User: A methionine sits in a surface loop of the target, a cysteine peptidase family C39 domain-containing protein from Morganellaceae. How does this minibinder meet it?

Target: MKDNNSLFDFIPDLFFRKKINIIYQESIADCGLACISMILCYYGCDTTLKELKGNNNFDSRGLRLKDLLEISENNKLNTNVYSLDVDEINLLKKPCILHWDMNHFVILEKVNKNKFFILDPEKGERILSINEISKHFTGVAIELTPTPEFKKRSSFNKKQLN

Starting binder: MKNIREIPKDWEIVLVFDENGNLIGPYALKPEDSKEIEFSDEELKEIAELIEKRYKEKGLDKEDVFLVEIGGEIYPAIKIN

Expert: That is target M102, and binder L15, F17, I51, Y55 and E57 gather around it. Elsewhere, the binder's opening loop pairs with a target strand at V81 and S83. All structures and outcomes here come from computation, not laboratory measurement.

User: With the start as the baseline, what does candidate K2T+L15Y+G59E do?

Expert: Binder K2 forms a salt bridge with target E143, L15 rests against target M102 and T138, and G59 has no steady partner. The candidate ranks far worse, with no reliable placement on the target. Tyrosine may crowd the leucine's space, but no replacement is isolated.

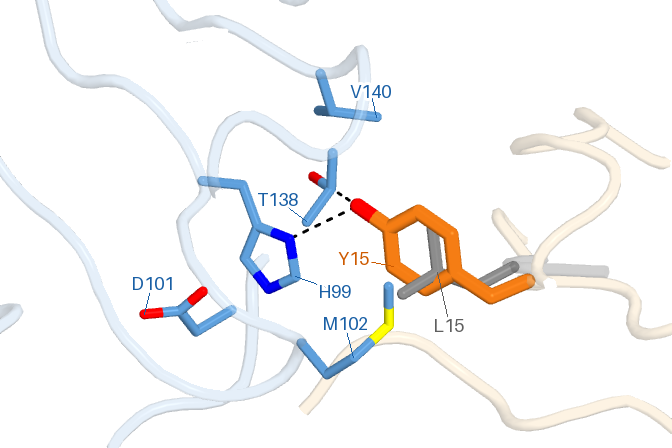
L15Y, with the old side chain gray, the new one orange, and target H99, D101, M102, T138 and V140 blue. Only one of the repeated predictions is pictured each time, with dashes for its possible hydrogen bonds; only those that persist from model to model count as bonds in the text.

User: What about E57A?

Expert: This loop glutamate touches target M102 and hydrogen-bonds to target N103. Replacing it brings a predicted gain and sets a new baseline. Alanine makes no lasting contact, so perhaps the benefit is removing a charge beside the nonpolar methionine.

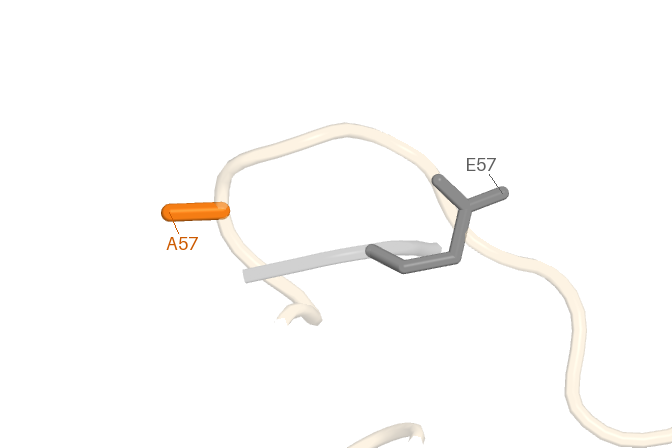
E57A, with the old binder laid onto the new pose.

User: And R5E+L23Q+L60S?

Expert: Among these loop residues, R5 pairs backbones with target S83, L23 leans on target T138, and L60 has no regular contact. The modelled interaction gets weaker. E5 keeps the pairing and Q23 adds a hydrogen bond to T138's backbone, but binder L15 loses target M102. Poorer nonpolar packing could contribute, as could a negative charge near target E88.

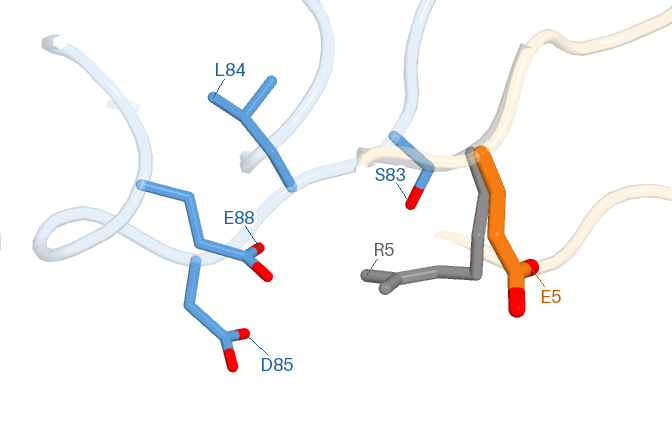
R5E with target S83, L84, D85 and E88.

User: How does I13L+L23P+I78P fare?

Expert: Strand residue I13 grazes target L65, V81 and V140, L23 meets target T138, and strand residue I78 brushes target M102. The predicted loss is large, and no dependable pose emerges. Proline removes a backbone hydrogen-bond donor and may disrupt the strand at 78.

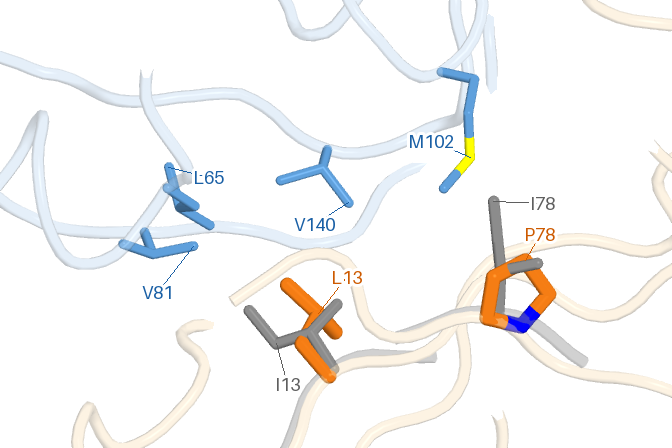
I13L and I78P with target L65, V81, M102 and V140.

User: What happens with R5T+Y55I+D64E?

Expert: Binder R5 bonds to target S83, helix residue Y55 lies against target M102, and D64 skims target R61. This ranks far worse, leaving the new contacts uncertain. Losing the aromatic ring beside M102 is one possible cause.

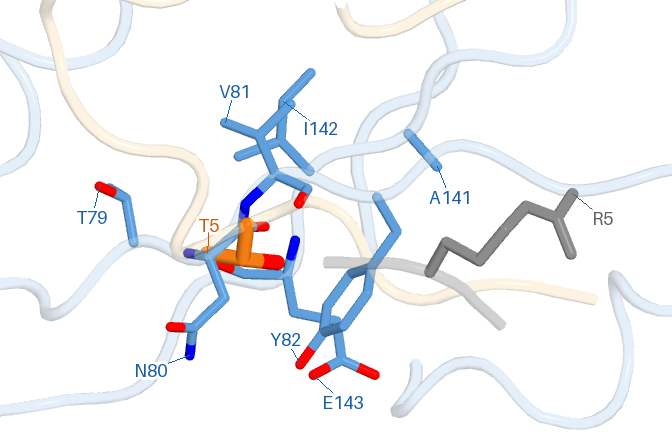
R5T laid onto the earlier pose, with target residues including N80, V81 and Y82.

User: And D64Q alone?

Expert: The loop aspartate has only that light contact with target R61. The ranking is about unchanged, so the baseline stays. Glutamine settles against target R64, apparently adding little.

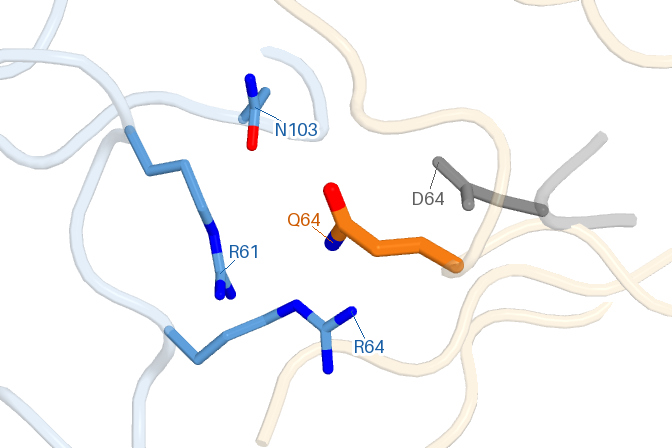
D64Q with target R61, R64 and N103.

User: What does L23F do?

Expert: The leucine sits against target T138. This candidate is expected to be a stronger binder and becomes the baseline. Phenylalanine keeps T138 and also reaches target M102, so its broader ring probably covers more nonpolar surface. Salt bridges also appear from binder K2 and K58 to target D87 and E122, respectively.

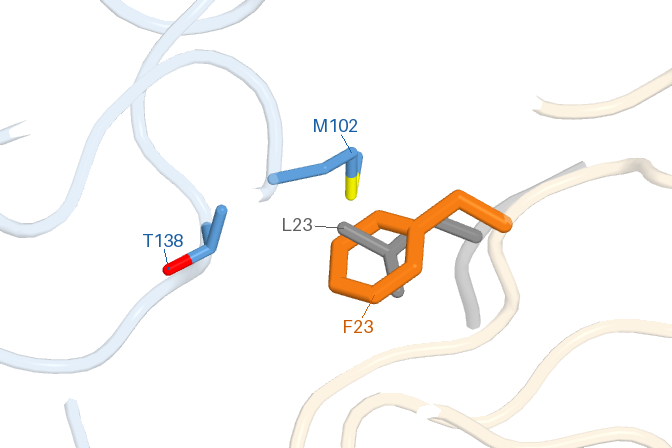
L23F with target M102 and T138.

User: How about N3K?

Expert: In the opening loop, N3's backbone hydrogen-bonds to target E88. The modelled interaction holds level, and the replacement is not kept. Lysine only brushes E88, suggesting that bond matters little.

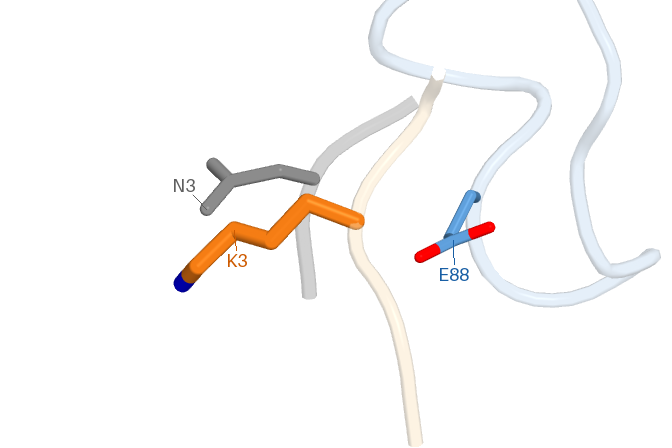
N3K with target E88.

User: And E63D?

Expert: This loop glutamate has no consistent target partner. The candidate ranks about the same, leaving the baseline in place. Aspartate keeps the charge and also lacks a partner, which probably explains the tie.

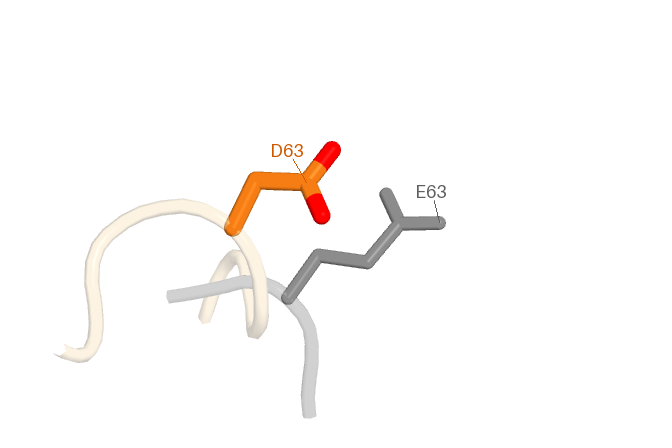
E63D, with no target residue close enough to draw.

User: What comes of K9R+L15N+F17I?

Expert: Loop residue K9 touches target L69, salt-bridges to target E73 and hydrogen-bonds to target T79. Strand residues L15 and F17 press on target M102, with L15 also meeting T138. A large predicted loss follows, without a trustworthy pose. Polar asparagine and a missing ring may spoil the packing around M102, though K9R could also contribute.

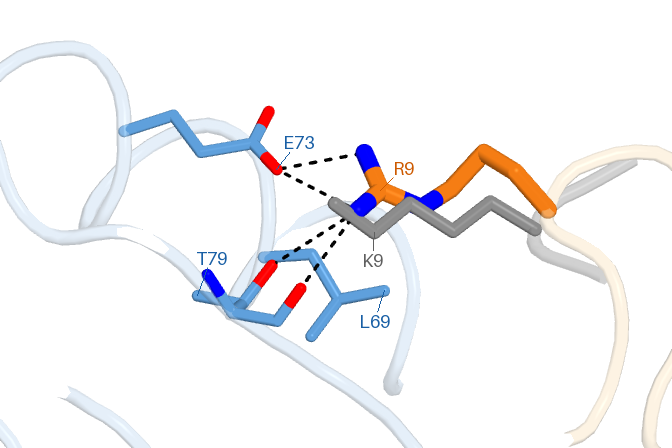
K9R with target L69, E73 and T79.

User: What about K2P+N3K+F23Y?

Expert: Binder K2 salt-bridges to target D87 and touches target E88, N3 bonds to E88, and F23 spans target M102 and T138. The candidate ranks better, and all three replacements enter the baseline. P2 and K3 merely graze E88, while Y23 keeps the ring's contacts and adds a hydrogen bond to T138's backbone. That bond plausibly helps, and N3K alone is neutral, but the proline's share is unknown.

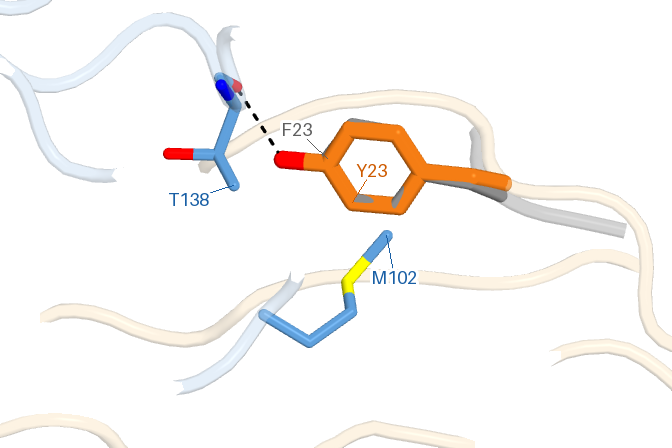
F23Y with target M102 and T138.

User: And K3N+E6K+D61S?

Expert: In the binder's loops, K3 brushes target E88, E6 rests on target Y82, and D61 salt-bridges to target R61. There is no clear predicted change, so the baseline stands. N3 regains its E88 bond and K6 hydrogen-bonds to target N80, while S61 loses the bridge. These changes may cancel.

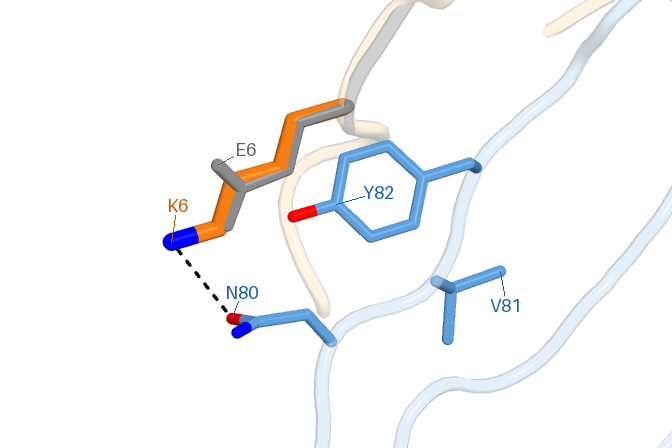
E6K with target N80, V81 and Y82.

User: How does K3L+I4K+I78T do?

Expert: Binder K3 skims target E88, I4 nestles among target Y82, L84 and L91, and I78 just reaches target M102. It is expected to be a weaker binder. K4 keeps those neighbours, probably a poor setting for a charge, and T78 loses M102. Either could matter.

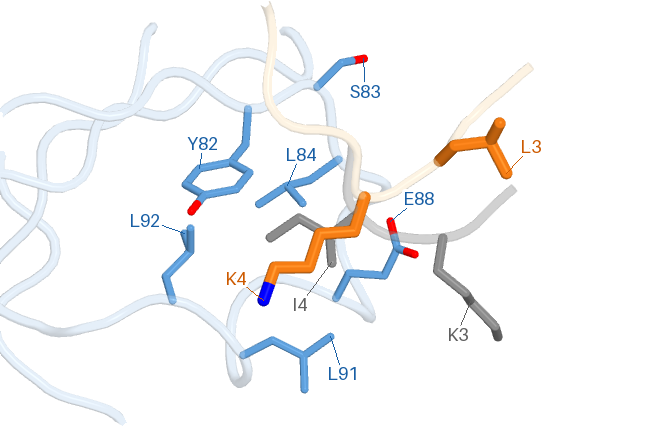
I4K and K3L with target residues including Y82, L84, E88 and L91.

User: What about N81Q?

Expert: The binder's terminal asparagine lies against target L65. The replacement ranks worse. Glutamine makes only glancing contacts, including target R61, R64 and N103, so its extra length seems to cost a settled fit.

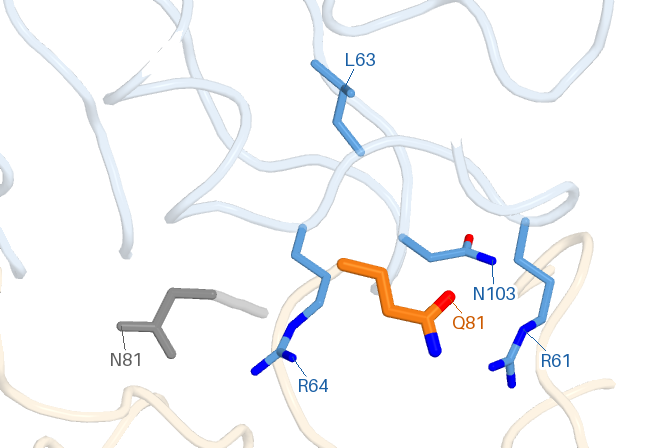
N81Q with target R61, L63, R64 and N103, the old binder laid onto the new pose.

User: And K9L?

Expert: The lysine touches target L69, pairs with target E73 and hydrogen-bonds to target T79. The modelled interaction gets weaker. Leucine only grazes L69 and E73, and its side chain cannot make those polar bonds, which likely explains the loss.

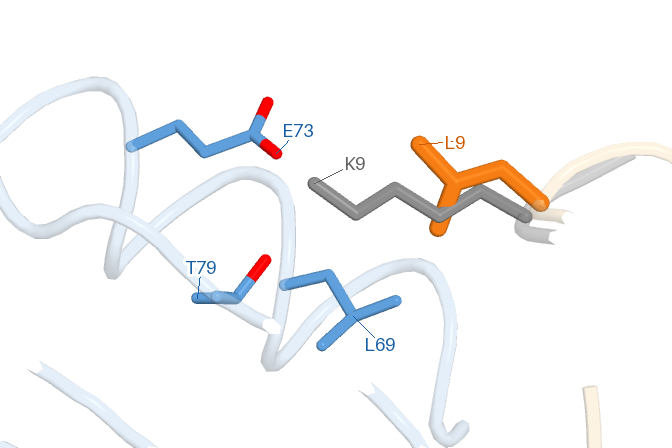
K9L with target L69, E73 and T79.

User: What does S34L+F66I+I78L do?

Expert: Loop residue S34 and strand residue F66 have no steady target contacts, while I78 lightly touches target M102. The result is a predicted gain, and all three are kept. L34 and I66 still lack partners, but L78 now sits firmly against M102. Leucine's different branching may improve the fit, though the other replacements could act through the binder's fold.

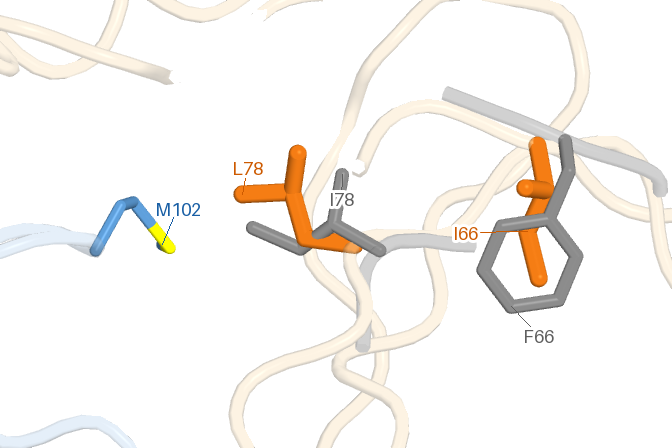
I78L and F66I with target M102.

User: Which design ranks best overall?

Expert: That one, carrying K2P+N3K+L23Y+S34L+E57A+F66I+I78L. It ranks far better than the start, with a confidently predicted interface.

Final binder: MPKIREIPKDWEIVLVFDENGNYIGPYALKPEDLKEIEFSDEELKEIAELIEKRYKAKGLDKEDVILVEIGGEIYPALKIN

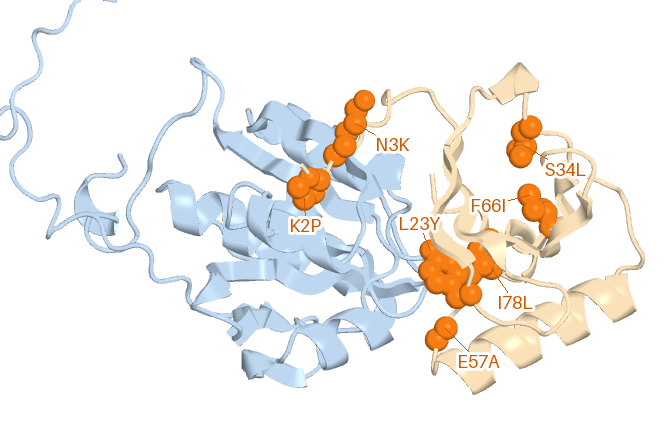
The final complex, with the target pale blue, the binder pale orange and side chains that differ from the start as orange spheres.

User: So what does this target want from a binder?

Expert: The predictions favor nonpolar and aromatic side chains around target M102, supplied by binder L15, F17, Y23, Y55 and L78. Single replacements support an aromatic ring at 23 and alanine over glutamate at 57. The advantages of Y23's hydroxyl and of L78 are inferred from combined changes.

They also favor an opening loop whose backbone at 5 and 7 pairs with target S83 and V81. On either side, hydrophobic I4 meets target Y82, L84 and L91, and positively charged K9 meets target E73 and T79. At the binder's other end, I80 pairs backbones with target L65, and asparagine suits 81 better than glutamine. Positions 3, 63 and 64 tolerate the single replacements tried.

The predictions argue against removing K9's polar bonds. Less certainly, because the replacements come in groups, they discourage a charge at 4, proline at 23 or 78, bulky or polar side chains at 15, and losing the rings at 17 and 55.